Tuning a nanobody against an acylphosphatase

The target is an acylphosphatase from Niastella yeongjuensis, or possibly one domain of it. Enzymes of this family hydrolyze acyl phosphates.

Target sequence: MEQTISITVIGLVQGVYYRQSTKEKALELGISGIVKNLPNGNVHILATGTAHQLDELVHWCKQGPPHAKVNSVNVEPMEKQVFMSFVIQRS

Starting nanobody: QVQLVESGGGLVQAGGSLRLSCAASGFTISDYNSWWYRQAPGKEREWVAAIASDGRLTWYADSVKGRFTISRDNAKNTVYLQMNSLKPEDTAVYYCNVRQVGVFGPPKRYWGQGTQVTVSA

Here is the predicted structure of the unmutated complex.
Amino acid sequence: MEQTISITVIGLVQGVYYRQSTKEKALELGISGIVKNLPNGNVHILATGTAHQLDELVHWCKQGPPHAKVNSVNVEPMEKQVFMSFVIQRS
Amino acid sequence: QVQLVESGGGLVQAGGSLRLSCAASGFTISDYNSWWYRQAPGKEREWVAAIASDGRLTWYADSVKGRFTISRDNAKNTVYLQMNSLKPEDTAVYYCNVRQVGVFGPPKRYWGQGTQVTVSA
């Protein structure tokens, strides 16, 4: 059974390939959704998958790619949304 | 002209202190997160410390915690690394790196040319 979560990643997470690495990890796990940079310097993710897949993604988000410095990862449940793939939203 | 320049390196005895500066010109450093890295001869570059663009959050490598302090003065367009209780293993070229925040397009990234720190026993 798939569900959707909102993940907000707080830290030094822009300009460090966080969005591209999230896409790669999500596709590896079989997760669909979107990732984008926020104006405040954070990264936001909407992700749809099984509880196990999403737990693995959240665990990965706490570390991120090598140059990232993650302060916190906030997860909120969302009304289920369907995505066709996992994409980087740039606007 | 866009430039990021490190300074403040030099030769110091073990136990001593140095303050490195990373000065930006041609752009506003407050729009950027900042990192310090170092590279010793024959070794891979390693991360040392990082600071958020607004200065509110800092991170340190385990090898420097309690000895080094990263800071920024956005009014002077400069990031600093205060290095205390220096050890010979801190000998390296120190590099400043900044990466733009809050933009939707590709973030700009700049590296300085590095400043040599040599710590004698």
């Amino acid at each position: 059974m798939e569900q959707t979560i909102s993940i907000t990643v707080i830290g030094l997470v822009q300009g460090v390939y966080y969005r591209q690495s999230t896409k790669e990890k999500a596709l590896e796990l079989g997760i669909s959704g979107i990732v984008k940079n926020l104006p405040n310097g954070n990264v936001h993710i909407l992700a749809t998958g099984t509880a196990h897949q999403l737990d693995e993604l959240v665990h990965w988000c706490k570390q991120g790619p090598p140059h990232a410095k993650v302060n916190s990862v906030n997860v909120e449940p969302m009304e289920k949304q369907v995505f066709m793939s996992f994409v980087i939203q740039r606007s | 002209q866009v430039q990021l320049v490190e300074s403040g390196g030099g030769l110091v005895q073990a136990g001593g202190s140095l303050r490195l500066s990373c000065a930006a010109s041609g752009f506003t450093i407050s729009d950027y997160n900042s990192w310090w890295y170092r590279q010793a001869p024959g070794k891979e570059r390693e991360w040392v410390a990082a600071i958020a663009s607004d200065g509110r959050l800092t991170w340190y490598a385990d090898s420097v915690k309690g000895r080094f302090t990263i800071s920024r003065d956005n009014a002077k367009n400069t990031v600093y690394l205060q290095m205390n209780s220096l050890k010979p293993e801190d000998t390296a070229v120190y590099y400043c790196n900044v990466r733009q925040v809050g933009v939707f397009g590709p973030p700009k990234r700049y590296w300085g040319q590095g400043t040599q720190v040599t710590v004698s026993a």

The site spans strands and loops around the target's Leu12, Gln14, Gly15, His67 and Lys69. The nanobody meets it with framework residues and all three binding loops, CDR1 to CDR3. Numbering is sequential along each chain.

Every structure and outcome here is computed, not measured. Each round makes one or more swaps in the nanobody and is compared with the baseline, the best design so far.

Round 1. What does A52Y do in CDR2? Prediction: it is expected to hurt badly. The binder's Ala52 only grazes the target's Leu12, and with tyrosine there is no reliable model of the complex. The ring may be too large for the space.

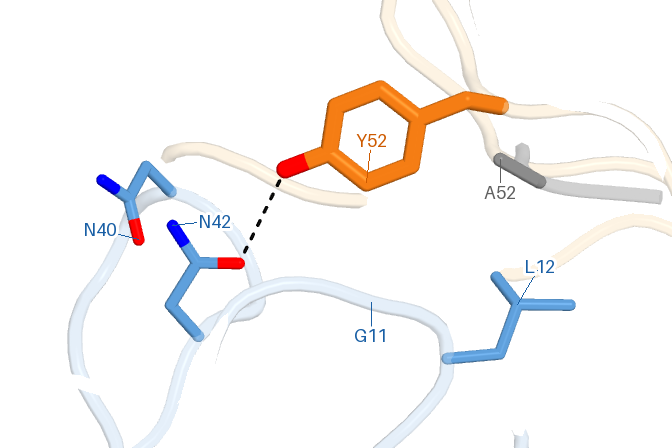
A52Y near the target's Gly11, Leu12, Asn40 and Asn42, with the old side chain gray, the new one orange and target residues blue. Here and below, any dashes link polar atoms that lie close in one sampled model; the description keeps to bonds found in a majority of the models.

Round 2. How does N33L fare in CDR1? Prediction: binding is much weaker. The binder's Asn33 rests against the target's Leu12. Another leucine might seem a natural partner, but the variant finds no convincing placement, perhaps because its shape fits poorly.

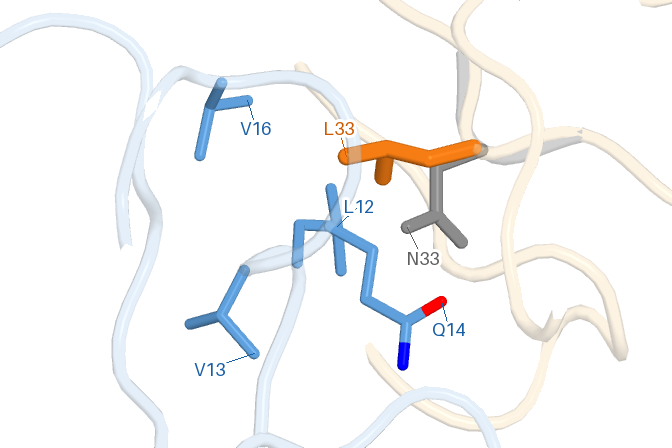
N33L overlaid on the baseline pose, near the target's Leu12, Val13, Gln14 and Val16.

Round 3. What about A52N in CDR2, with P106N and K108R in CDR3? Prediction: the trio scores below the baseline. Asn52 brushes the target's Leu12 as alanine does, and binder positions 106 and 108 make no lasting contact before or after. The binder's Gly105 gains a backbone hydrogen bond to the target's Arg19, and its Arg109 packs against Gly15, so the contacts leave the drop unexplained.

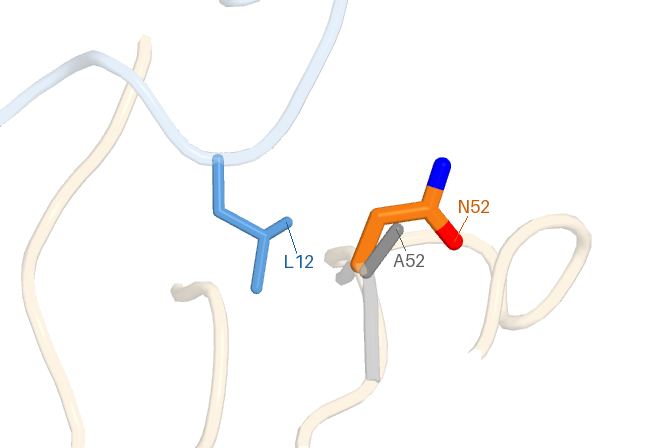
A52N beside the target's Leu12.

Round 4. How does N33H compare? Prediction: it comes out far behind. Asparagine's contact with the target's Leu12 gives way to an uncertain binding mode. Histidine can hydrogen bond too, so its bulkier ring is the likelier problem.

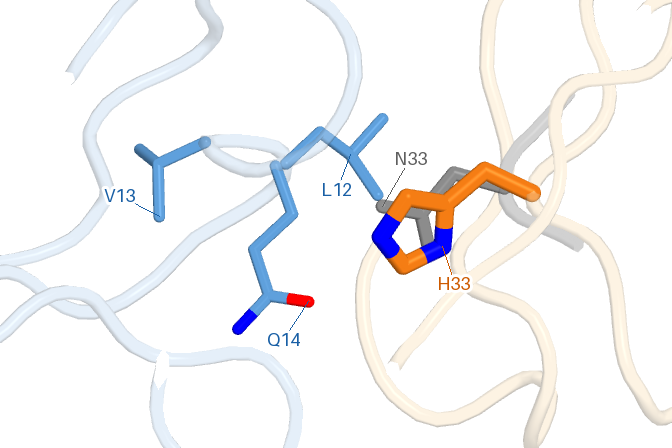
N33H near the target's Leu12, Val13 and Gln14.

Round 5. What follows from I51V and W59D in CDR2, plus V103G in CDR3? Prediction: affinity is far lower, with no dependable pose. In the baseline, the binder's Ile51 and Val103 barely reach the target, while Trp59 lies across the target's Gly11, Leu12, Lys69 and Asn71. Trading that broad ring for a small acid is the main suspect, though it is not tested alone.

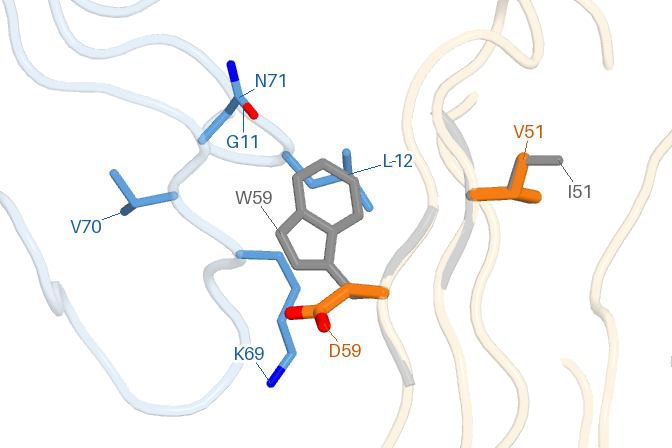
W59D and I51V overlaid on the baseline pose, near the target's Gly11, Leu12, Lys69, Val70 and Asn71.

Round 6. How do Q100E, F104Y and K108E perform in CDR3? Prediction: they score far below the baseline. The binder's Gln100 skims the target's Gln14 and Gly15, Phe104 leans on its Arg90, and Lys108 has no steady partner. The swaps add negative charge and a hydroxyl, but no credible complex emerges to show which matters.

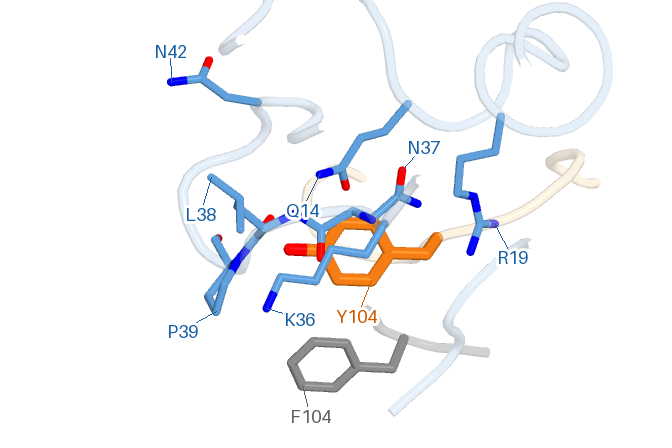
F104Y overlaid on the baseline pose, with target residues including Gln14, Arg19 and Asn37.

Round 7. What does R99I do in CDR3? Prediction: it is expected to help, and it joins the baseline. The binder's Arg99 hydrogen bonds to the backbone of the target's Gly15 and packs against Gly15, Val16 and His67. Isoleucine keeps only the Gly15 packing, and the binder's Arg109 loses touch with the target's Tyr17. These losses don't explain the gain, but a compact, neutral side chain may be easier to bury here.

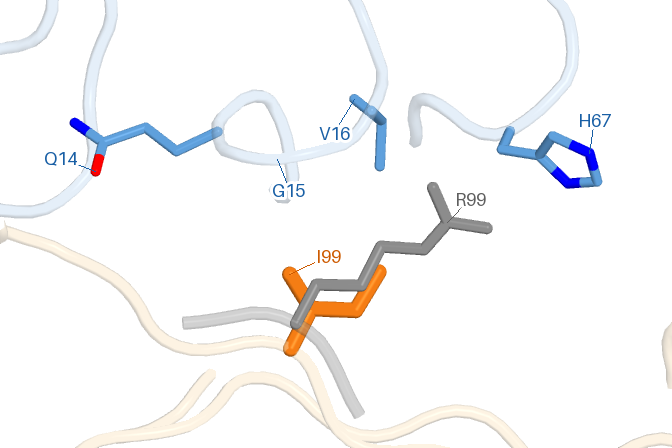
R99I near the target's Gln14, Gly15, Val16 and His67.

Round 8. What about P107L and R109T, also in CDR3? Prediction: binding is about the same, so the baseline stays. Binder position 107 shifts its packing from the target's Gly15 to Gln14, and threonine gives up Arg109's hydrogen bond to the Gly15 backbone. Either that bond is dispensable or the leucine compensates.

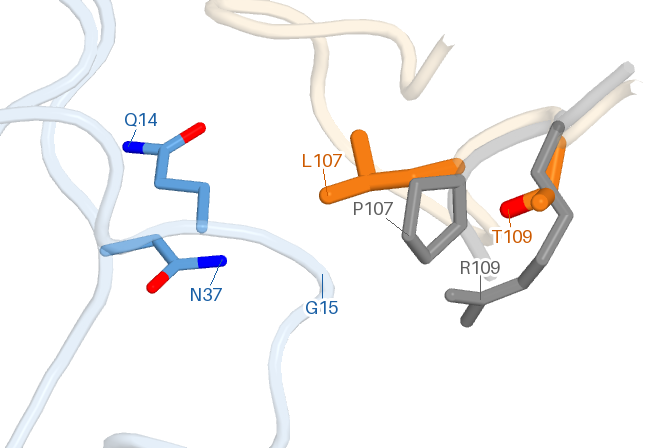
P107L and R109T near the target's Gln14, Gly15 and Asn37.

Round 9. Where do I99T and G102S take CDR3? Prediction: far behind the baseline, without a trustworthy pose. The binder's Ile99 sits against the target's Gly15, and Gly102 hydrogen bonds through its backbone to the target's Gln14. Threonine makes the first spot more polar, while serine may restrict the loop's shape. Either could be responsible.

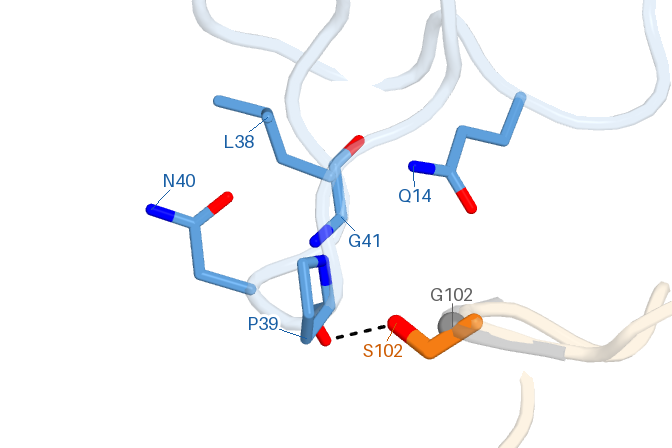
G102S near the target's Gln14, Leu38, Pro39, Asn40 and Gly41.

Round 10. How does A50F fare in CDR2? Prediction: affinity is much lower. The binder's Ala50 lightly touches the target's Leu12 and Lys69, and the phenylalanine variant cannot be placed with confidence. As at position 52, a light contact apparently does not mean room for a ring.

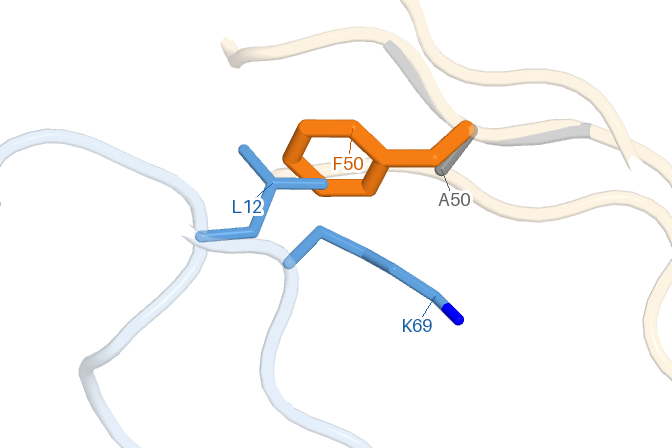
A50F overlaid on the baseline pose, near the target's Leu12 and Lys69.

Round 11. What happens with N33W, L57T and R109Q, one in each loop? Prediction: a large loss in binding, and no settled pose. The swaps alter residues that meet the target's Leu12, Asn71 and Gly15, respectively. Tryptophan is a plausible culprit given the earlier swaps at 33, but the others may contribute.

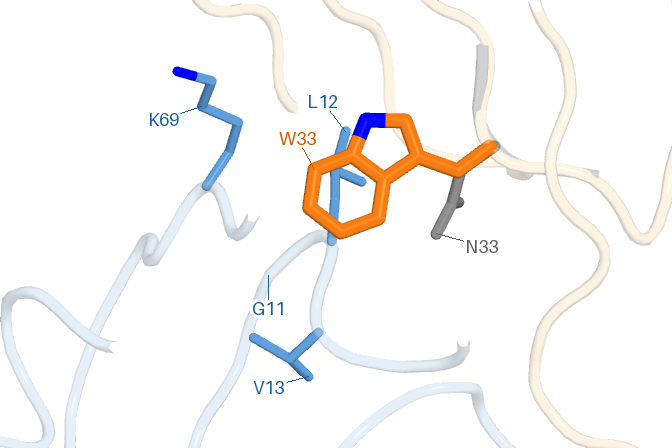
N33W overlaid on the baseline pose, near the target's Gly11, Leu12, Val13 and Lys69.

Round 12. What does G102D do alone? Prediction: it is expected to hurt severely. The binder's Gly102 offers a backbone hydrogen bond to the target's Gln14, while aspartate leaves the binding mode unresolved. This bend in CDR3 probably needs glycine's flexibility or its lack of a side chain.

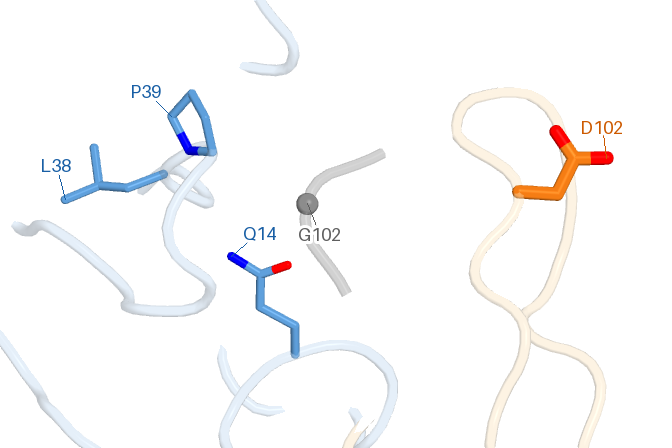
G102D overlaid on the baseline pose, near the target's Gln14, Leu38 and Pro39.

Round 13. And N33Q with G102K and R109K? Prediction: the set scores far below the baseline and yields no reliable complex. In the baseline these positions meet the target's Leu12, Gln14 and Gly15. Enlarging residue 33 and replacing Gly102 both echo earlier losses, so neither can be singled out.

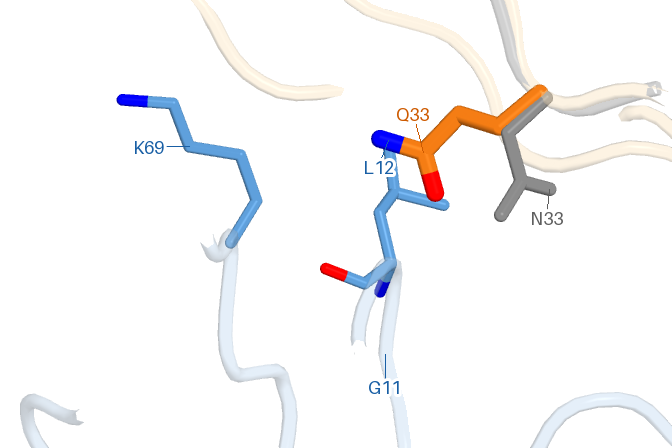
N33Q overlaid on the baseline pose, near the target's Gly11, Leu12 and Lys69.

Round 14. How does N33S do with F104E and G105D? Prediction: binding is stronger, and all three enter the baseline. Ser33 keeps the packing against the target's Leu12. Phe104 by now only grazes the target's Arg90, whereas Glu104 packs against the target's Ser91 and hydrogen bonds to it, backbone included. Asp105 forms a salt bridge with the target's Arg19, where glycine had no steady contact. The binder's Trp35 also picks up the target's Lys69, while its Tyr37 loses a hydrogen bond to His67. Acids plausibly suit this positive patch, though the swaps share the credit.

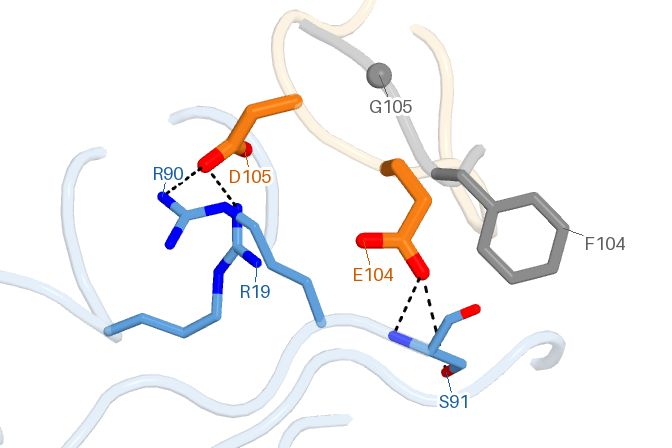
F104E and G105D near the target's Arg19, Arg90 and Ser91.

Round 15. What about A52N with S53H in CDR2? Prediction: the pair comes out ahead and is carried forward. Asn52 grazes the target's Leu12 just as alanine does, and His53 just reaches the target's Asn40, where serine had no stable partner. So faint a contact hardly explains the gain. A52N also appears in round 3, so its own effect is unclear.

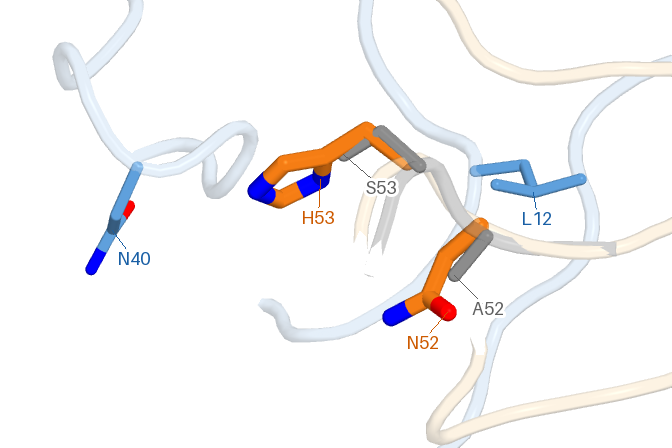
A52N and S53H near the target's Leu12 and Asn40.

Round 16. What does P106N do by itself? Prediction: affinity is essentially unchanged, and the baseline stays. Neither residue holds a contact with the target. The binder's Ile99 regains packing on the target's Gly15, while its Asp105 loses the salt bridge to Arg19, changes that may offset each other.

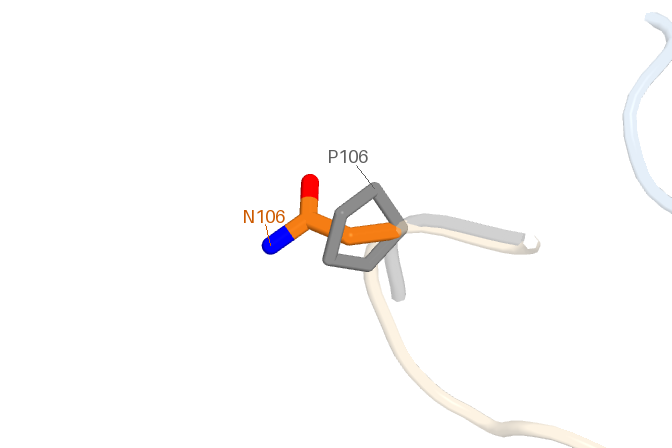
P106N, with no target residue close enough to draw.

The best design is the one from round 15, carrying N33S, A52N, S53H, R99I, F104E and G105D. Its predicted binding is far stronger than the starting design's, and its interface is modelled with confidence.

Final nanobody: QVQLVESGGGLVQAGGSLRLSCAASGFTISDYSSWWYRQAPGKEREWVAAINHDGRLTWYADSVKGRFTISRDNAKNTVYLQMNSLKPEDTAVYYCNVIQVGVEDPPKRYWGQGTQVTVSA

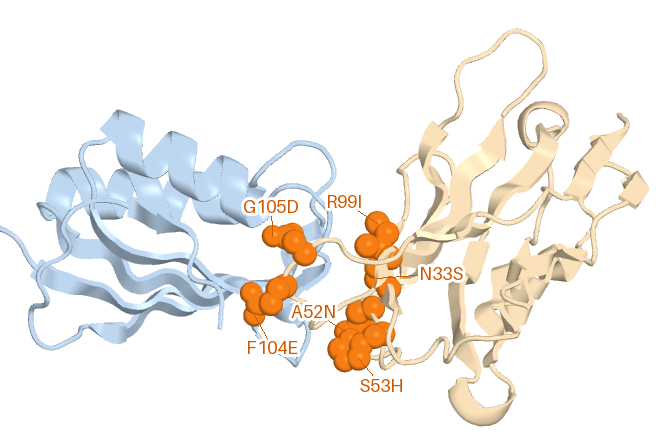
The final complex, target in pale blue and binder in pale orange, with changed side chains as orange spheres.

What does this target want? The predictions favor aromatic cover from the binder's Trp35, Trp47 and Trp59 over the target's Leu12 and Lys69 patch, with Leu57 against the target's Asn71. Nearby, they favor small side chains at binder positions 33, 50 and 52. Avoid rings at all three, and leucine at 33.

In CDR3, they favor isoleucine over arginine at 99 and keeping glycine at 102. The backbones of Gly102 and Val103 hydrogen bond to the target's Gln14 and Asn37, while Arg109's bond to the target's Gly15 appears more negotiable. Finally, they favor acids at 104 and 105, tested only as a pair alongside Ser33. In the final model, Glu104 meets the target's Arg19, Arg90 and Ser91, and Asp105 forms salt bridges with both arginines.